Q: The target is a DUF892 family protein from Chryseobacterium.

Target sequence: MITKTTNNNTPHQIGSMTKSFPVKKNEVKNPYLYSFFITSLNIIYFAENDIVNFLEYMGKATVAEELREVLECQQLKAKKQVSHLKRIFKLLDEKPEKIESEFIKDILKENDKIMDSTERGSVKRDASFIIATQKILQYKMTTYKGLTELALTVGQDRVANLLEKILDVEKIYKY

Starting minibinder sequence: MFTTQEALNRILLRLLRAAIEDDDGGEGSEELVEIAADYYAEFFFVELYDDDDEEEEEERRRR

Structure prediction before any mutation:
């Protein structure tokens, strides 16, 4: 209890601050923006789980050793991001609720078409795996950048810190 | 800084070069070029690639 100095040194005059940003433990002044933030977190959380599975699938399907190494490294990163997002939901005192990513759904549909029209080890198939992975990486980078800004805007500085670390990890291949 | 995109681009270039060198039938490499062109025009070379922007991933192939 930091604020026990009599009564005139209250910690803050709520509502009397200029256009104040009163942030309470799990309450926000703009419920619409907070709801959008939570929705966006749910989308990326379940997308990362789908990405883990898809990266494993591509890693087993390619015959190109160098590509498999990149895909395995990316899978480990996606697993770490799932863990980080779980921690973020705990910090927010929110329960994850499944919301599908239309982007990931489209990537998987395109992969089904490629698998139906190519052979294992073909250049077209392996190039398609590379391109799908690059699309996923761009999606993740854009999403985490936006989520970091949303977290700051709704006054969740610790969550923004974790999201920024996720973004930094996504940039570097290995070290 | 070595990025995952740079690693994937190098592998893709290697695959495309090998397909061109082995191309007696040509059909697989034509489809691959179409896929890559569509993707890079849409995401990498038109939207992300500013030739006067020196952000994080641009400088490997031009000044």
């Amino acid at each position: 209890m930091i604020t026990k100095t009599t009564n005139n040194n209250t910690p803050h005059q709520i509502g009397s601050m200029t256009k104040s940003f009163p942030v309470k433990k799990n309450e926000v002044k703009n419920p619409y923006l907070y709801s959008f933030f939570i929705t966006s977190l749910n989308i990326i959380y379940f997308a990362e789980n789908d990405i883990v599975n898809f990266l494993e699938y591509m890693g087993k399907a390619t015959v190109a050793e160098e590509l498999r190494e990149v895909l395995e490294c990316q899978q480990l990163k996606a697993k770490k991001q799932v863990s980080h997002l779980k921690r973020i939901f705990k910090l927010l005192d929110e329960k994850p609720e499944k919301i599908e990513s239309e982007f990931i759904k489209d990537i998987l549909k395109e992969n089904d078409k490629i698998m139906d029209s190519t052979e294992r080890g073909s250049v077209k198939r392996d190039a398609s795996f590379i391109i799908a992975t690059q699309k996923i990486l761009q999606y993740k980078m854009t999403t985490y950048k936006g989520l970091t800004e949303l977290a700051l805007t709704v006054g969740q500085d610790r969550v923004a810190n974790l999201l920024e670390k996720i973004l930094d990890v996504e940039k570097i291949y290995k070290y | 800084m070595f990025t995952t995109q740079e690693a994937l681009n190098r592998i893709l270039l290697r695959l495309l070069r090998a397909a061109i060198e082995d191309d007696d039938g040509g059909e697989g490499s034509e489809e691959l070029v179409e896929i890559a062109a569509d993707y890079y025009a849409e995401f990498f070379f038109v939207e992300l690639y500013d030739d006067d922007d020196e952000e994080e991933e641009e400088e490997r192939r031009r000044r």

A: All structures and binding outcomes here are predictions from modeled complexes, not measurements.

Q: What does Ile11Leu + Leu32Ala do to the binder?

A: It ranks about the same, so the starting design remains the reference. In the binder's first helix, Leu11 still meets the target's Glu66 and Leu67 but trades Ile130 for Val70. In the second, Ala32 loses the contact with target Val123.

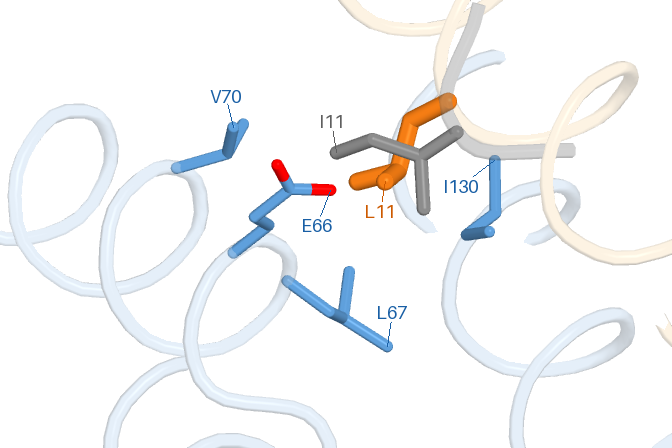
Ile11Leu beside target Glu66, Leu67, Val70 and Ile130, with the old side chain gray, the new one orange and target residues blue. Here and below, any dashes link polar atoms that lie close in one sampled model; the text counts only contacts that most of the models share.

Q: And Leu15Met + Leu48Ala?

A: The predicted effect is neutral, and neither is kept. Leu15, in the first helix, touches target Asp126; the longer methionine also reaches Val123, Ala127 and Ile130, with no evident payoff. Loop position 48 makes no lasting contact either way.

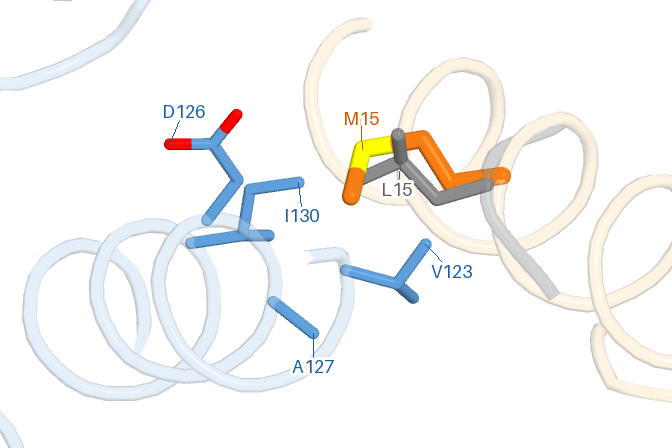
Leu15Met with target Val123, Asp126, Ala127 and Ile130.

Q: What about Thr4Lys + Leu8Gln, both in the first helix?

A: The variant ranks worse and is dropped. Thr4 hydrogen-bonds to target Gln74, while Leu8 lies against Val70, Ile130, Thr133 and Gln134. The variant cannot be placed reliably, so its contacts are unknown. Lysine may crowd the threonine's site, or polar glutamine may suit leucine's partly hydrophobic surroundings poorly.

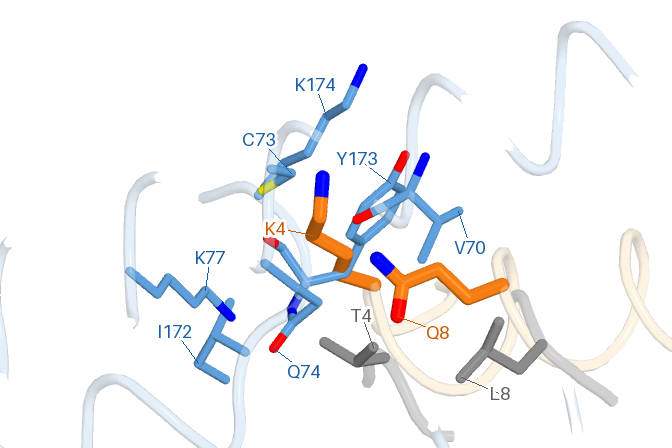
Thr4Lys + Leu8Gln laid onto the reference pose, near target Val70, Gln74, Lys77 and Tyr173.

Q: How does Phe2Met + Asn9Thr + Gly28Asp fare?

A: It is a better predicted binder and becomes the reference. Met2, in the opening loop, gives up phenylalanine's packing against target Tyr173, but keeps their backbone hydrogen bond and adds one to Lys174. Thr9 preserves asparagine's hydrogen bond to Gln134, and position 28 stays off the interface. Binder Thr3 and Thr4 now engage target Lys171. Better backbone pairing may help, though no mutation can be singled out.

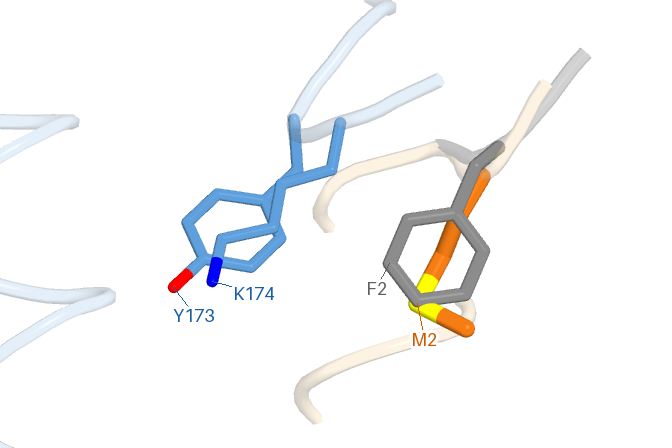
Phe2Met beside target Tyr173 and Lys174.

Q: What follows from Ile11Ala + Glu58Trp?

A: The pair is predicted to destabilize the complex greatly, leaving no trustworthy pose, and is discarded. Alanine is probably too short to replace Ile11 against target Glu66 and Ile130. Glu58 is a loop residue outside the interface, but the tryptophan could also contribute.

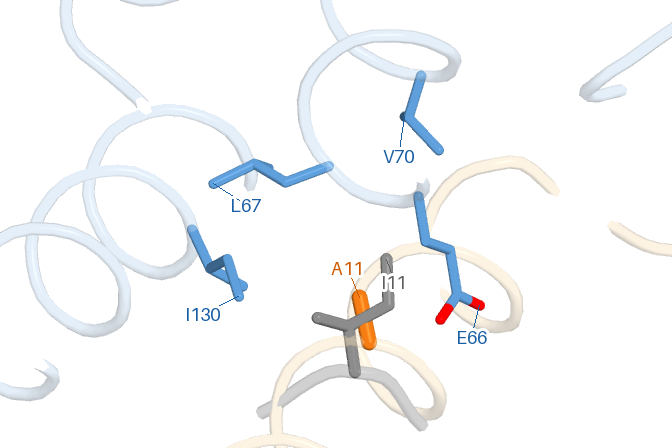
Ile11Ala with target Glu66, Leu67, Val70 and Ile130.

Q: And Leu15Val + Tyr39Leu?

A: This is a poorer predicted binder with an uncertain placement, so the reference stands. Leu15 touches target Val123 and Asp126, and Tyr39, in the second helix, rests against Ile131 and Gln134. Both replacements are smaller and may fall short of those surfaces.

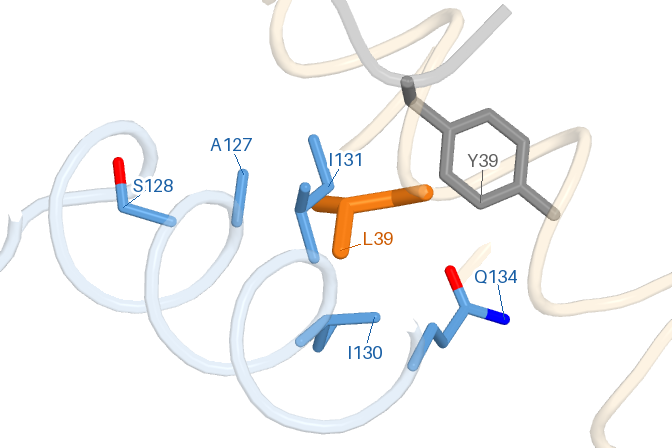
Tyr39Leu laid onto the reference pose, near target Ala127, Ile130, Ile131 and Gln134.

Q: What does Ala7Val + Phe44Pro do?

A: The predicted effect is positive, and both carry forward. Val7, in the first helix, meets target Tyr173 as alanine does, perhaps offering the ring more hydrophobic surface. Loop position 44 has no regular target partner, though proline could stiffen the loop. Binder Met2 loses its bond to Lys174, and the contacts do not clearly explain the gain.

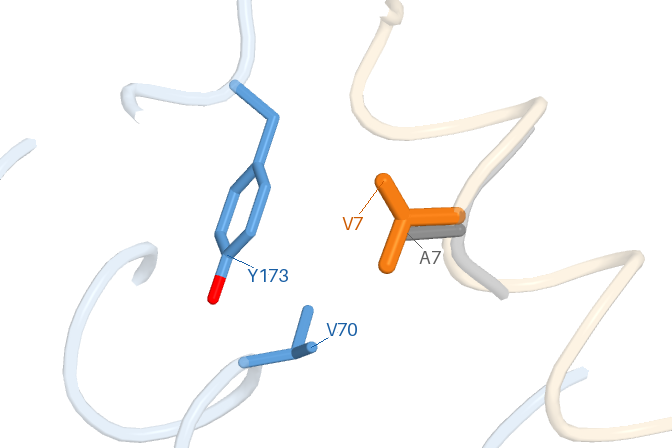
Ala7Val with target Val70 and Tyr173.

Q: What about Tyr39Phe alone?

A: It is predicted to stabilize the complex and joins the reference. Losing the hydroxyl removes a hydrogen bond to target Gln134, but the ring stays against Ile131 and Gln134 and now reaches Lys135. Binder Tyr40 picks up a hydrogen bond to Gln134, and Leu12 gains contact with Ile131. Position 39 apparently serves better as a plain ring, with its neighbor supplying the polar group.

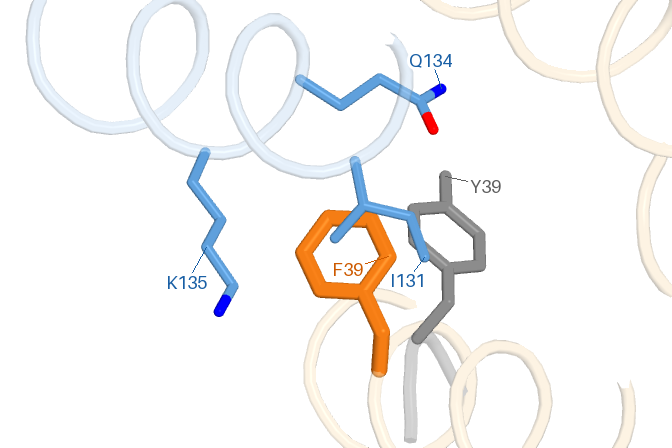
Tyr39Phe beside target Ile131, Gln134 and Lys135.

Q: How does Ile11Leu + Leu16Val compare?

A: It ranks better, making it the new reference. Leu11 retains target Glu66 and exchanges Ile130 for Leu67, while neither residue at 16 contacts the target consistently. Binder Thr4 gains a hydrogen bond to the Tyr173 backbone, and Ala19 leaves Val123. Ile11Leu also appears in the neutral first round, so the benefit may depend on Val16 or the intervening mutations.

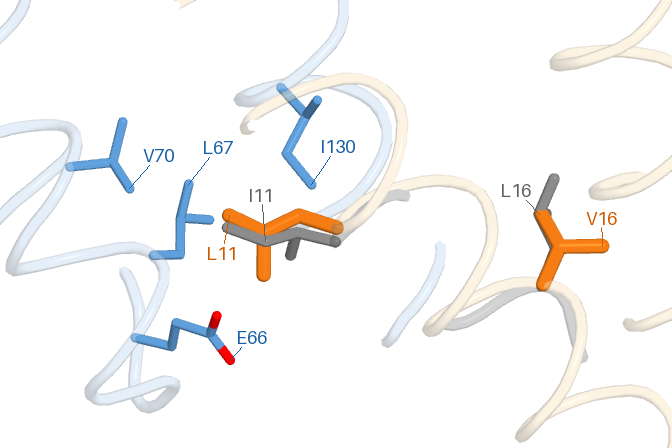
Ile11Leu + Leu16Val with target Glu66, Leu67, Val70 and Ile130.

Q: And Leu11Val + Phe39Leu?

A: The predicted effect is strongly negative; neither is kept. Val11 still touches target Glu66 and Leu67 and adds Ile130, but Leu39 holds only Ile131, losing Gln134 and Lys135. Binder Tyr40 and Phe45 also lose their Gln134 contacts, although Glu42 forms a salt bridge with Lys135. This suggests that the missing ring matters, without clearing the valine.

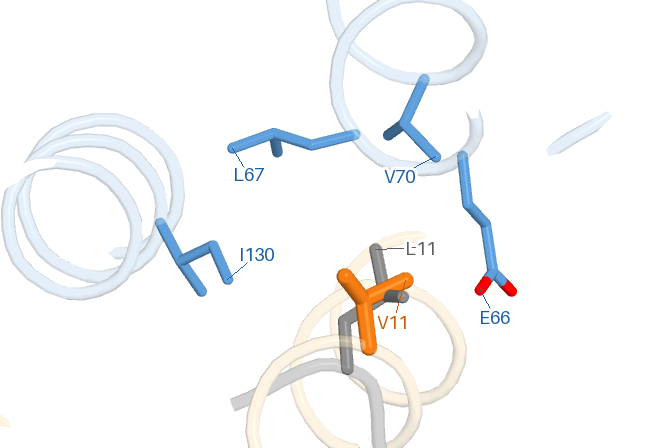
Leu11Val with target Glu66, Leu67, Val70 and Ile130.

Q: What happens with Thr3Lys + Leu32Gly?

A: The design ranks far worse and is set aside. Either residue at 3 only grazes target Lys171, Ile172 and Tyr173. Gly32 loses leucine's contacts with Val123 and Lys124. The binder shifts, and its Thr4 leaves Gln74 for other partners. Since alanine at 32 is tolerated in the first round, glycine may weaken the helix itself, or Lys3 may sit badly near target Lys171.

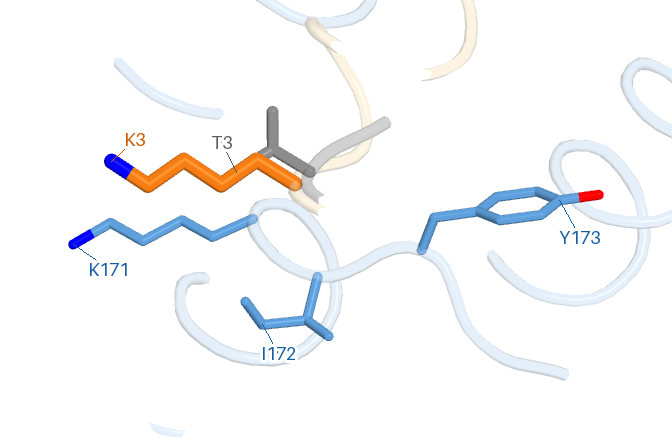
Thr3Lys beside target Lys171, Ile172 and Tyr173.

Q: What about Leu8Gln + Leu15Phe?

A: It is a much poorer predicted binder, with no dependable pose, and is not adopted. Glutamine again replaces the leucine lying against target Val70 and Ile130, where burying an amide could be costly. The bulky Phe15 might also crowd Asp126.

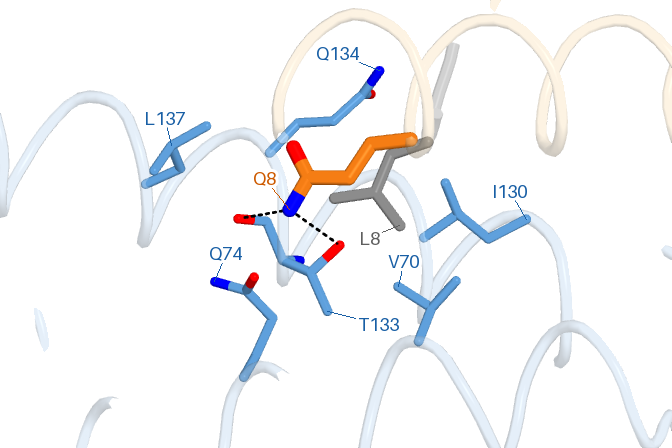
Leu8Gln with target Val70, Gln74, Ile130, Thr133, Gln134 and Leu137.

Q: And Thr4Val + Gln5Arg?

A: These are predicted to destabilize the complex severely, so the reference holds. Valine mimics threonine's shape and keeps its packing but, lacking the hydroxyl, loses the hydrogen bonds to target Gln74 and the Tyr173 backbone. Arg5 bonds to Gln138, abandoning glutamine's hydrogen bonds with Gln134 and contact with Leu137. Those precise polar pairings seem hard to replace.

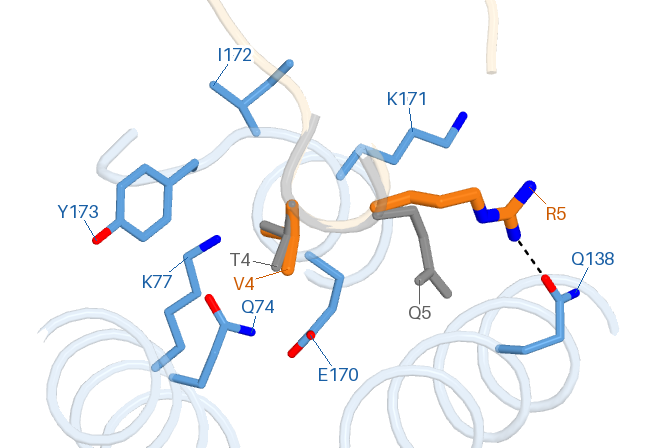
Thr4Val + Gln5Arg near target Gln74, Gln138, Lys171 and Tyr173.

Q: How does Thr4Pro + Glu31Asp + Leu32Ala do?

A: It ranks much worse and goes no further. Pro4 still touches target Gln74 and Tyr173 but, with neither a hydroxyl nor a backbone NH, loses all of threonine's hydrogen bonds. In the second helix, the shorter Asp31 touches target Lys124 without glutamate's salt bridge, and Ala32 just brushes Val123. The lost polar bonds are the likelier cause, given the earlier tolerance of Ala32.

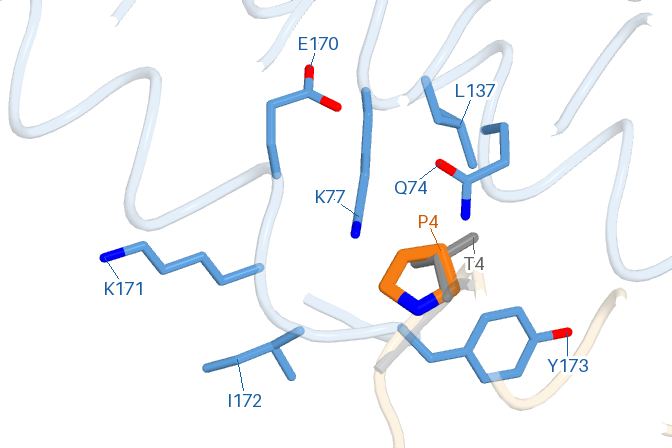
Thr4Pro near target Gln74, Leu137, Lys171, Ile172 and Tyr173.

Q: What does Leu8Phe + Leu15Ala give?

A: A strongly negative predicted effect, and the reference is unchanged. Phe8 keeps leucine's partners and extends to target Gln74, while binder Thr4 loses its hydrogen bond there and turns to Lys77 and Glu170. The ring may be crowding that site. Ala15 also loses Asp126 and scarcely reaches Val123, so either mutation could be responsible.

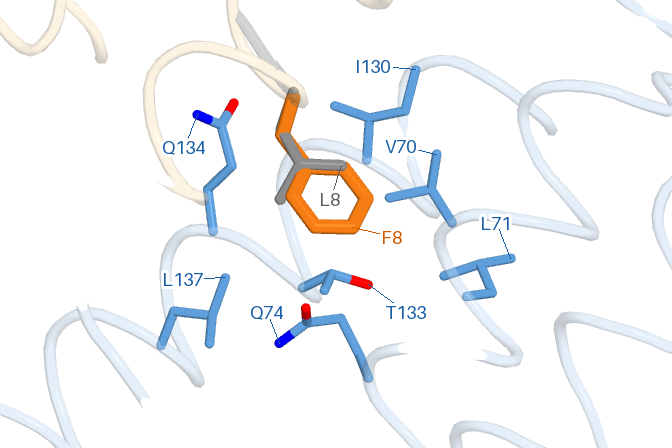
Leu8Phe with target Val70, Gln74, Ile130, Thr133 and Gln134.

Q: And Leu8Tyr + Leu11Val?

A: The variant is a far poorer predicted binder and is left behind. Its position on the target is unresolved. Tyrosine may be too large for leucine's space between target Val70 and Ile130, and valine may fit less well against Glu66 and Leu67.

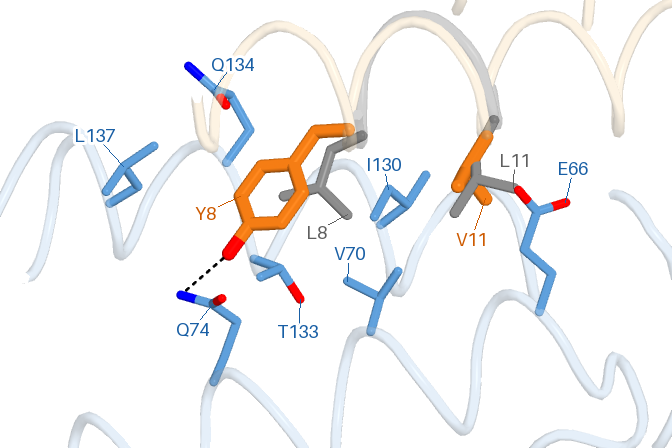
Leu8Tyr + Leu11Val near target Glu66, Val70, Ile130 and Gln134.

Q: What about Ala36Val + Phe43Tyr?

A: The pair is predicted to stabilize the complex and becomes the reference. In the loop after the second helix, Phe43 only skims target Lys135, whereas Tyr43 settles against Lys135 and Gln138. A ring with a polar tip plausibly suits those long polar side chains. Position 36 stays off the target, though valine could help internally. Binder Thr4 adds a hydrogen bond to Lys77, and Leu32 loses Val123.

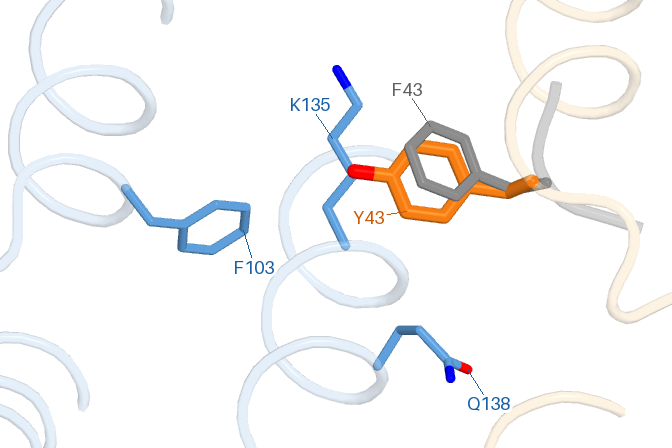
Phe43Tyr with target Phe103, Lys135 and Gln138.

Q: Which design comes out best overall?

A: This last reference, which ranks far better than the start and has a confidently modeled interface. It carries Phe2Met + Ala7Val + Asn9Thr + Ile11Leu + Leu16Val + Gly28Asp + Ala36Val + Tyr39Phe + Phe43Tyr + Phe44Pro.

Final sequence: MMTTQEVLTRLLLRLVRAAIEDDDGGEDSEELVEIVADFYAEYPFVELYDDDDEEEEEERRRR

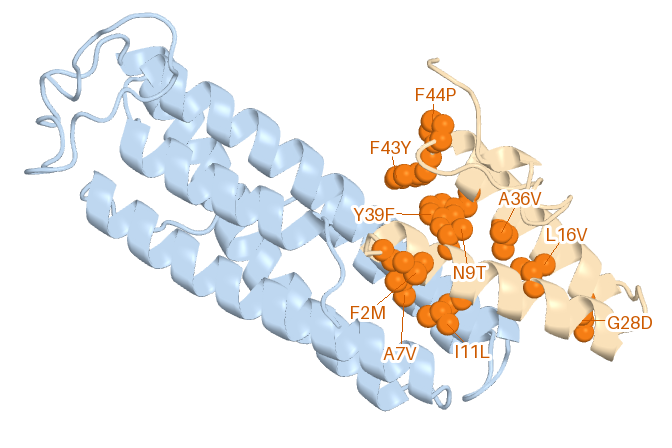
The final complex, with the target pale blue, the binder pale orange and side chains that differ from the start as orange spheres.

Q: What does this target want from a binder?

A: The predictions favor a first helix with a hydrogen-bonding start and a moderately sized hydrophobic face. Binder Thr4 bonds to target Gln74 and Lys77, Gln5 and Thr9 to Gln134, and the backbone at 2 and 4 to Tyr173 and Lys171. Val7 meets Tyr173, and leucines at 8, 11, 12 and 15 cover the surface around Leu67, Val70, Ala127 and Ile130. Methionine also appears acceptable at 15.

Beyond that helix, they favor phenylalanine at 39 against target Ile131, Gln134 and Lys135, the only preference isolated by a single mutation. Tyr40 bonds to Gln134, and Tyr43 lies against Lys135 and Gln138. Binder Arg14 and Glu31 form salt bridges with target Glu66 and Lys124, though neither is tested alone.

They disfavor replacing Thr4 or Gln5, polar or aromatic residues at 8, smaller residues at 11 or 15, phenylalanine at 15, leucine at 39, and Lys3 with Gly32. These warnings all come from combined mutations, so individual blame remains an inference.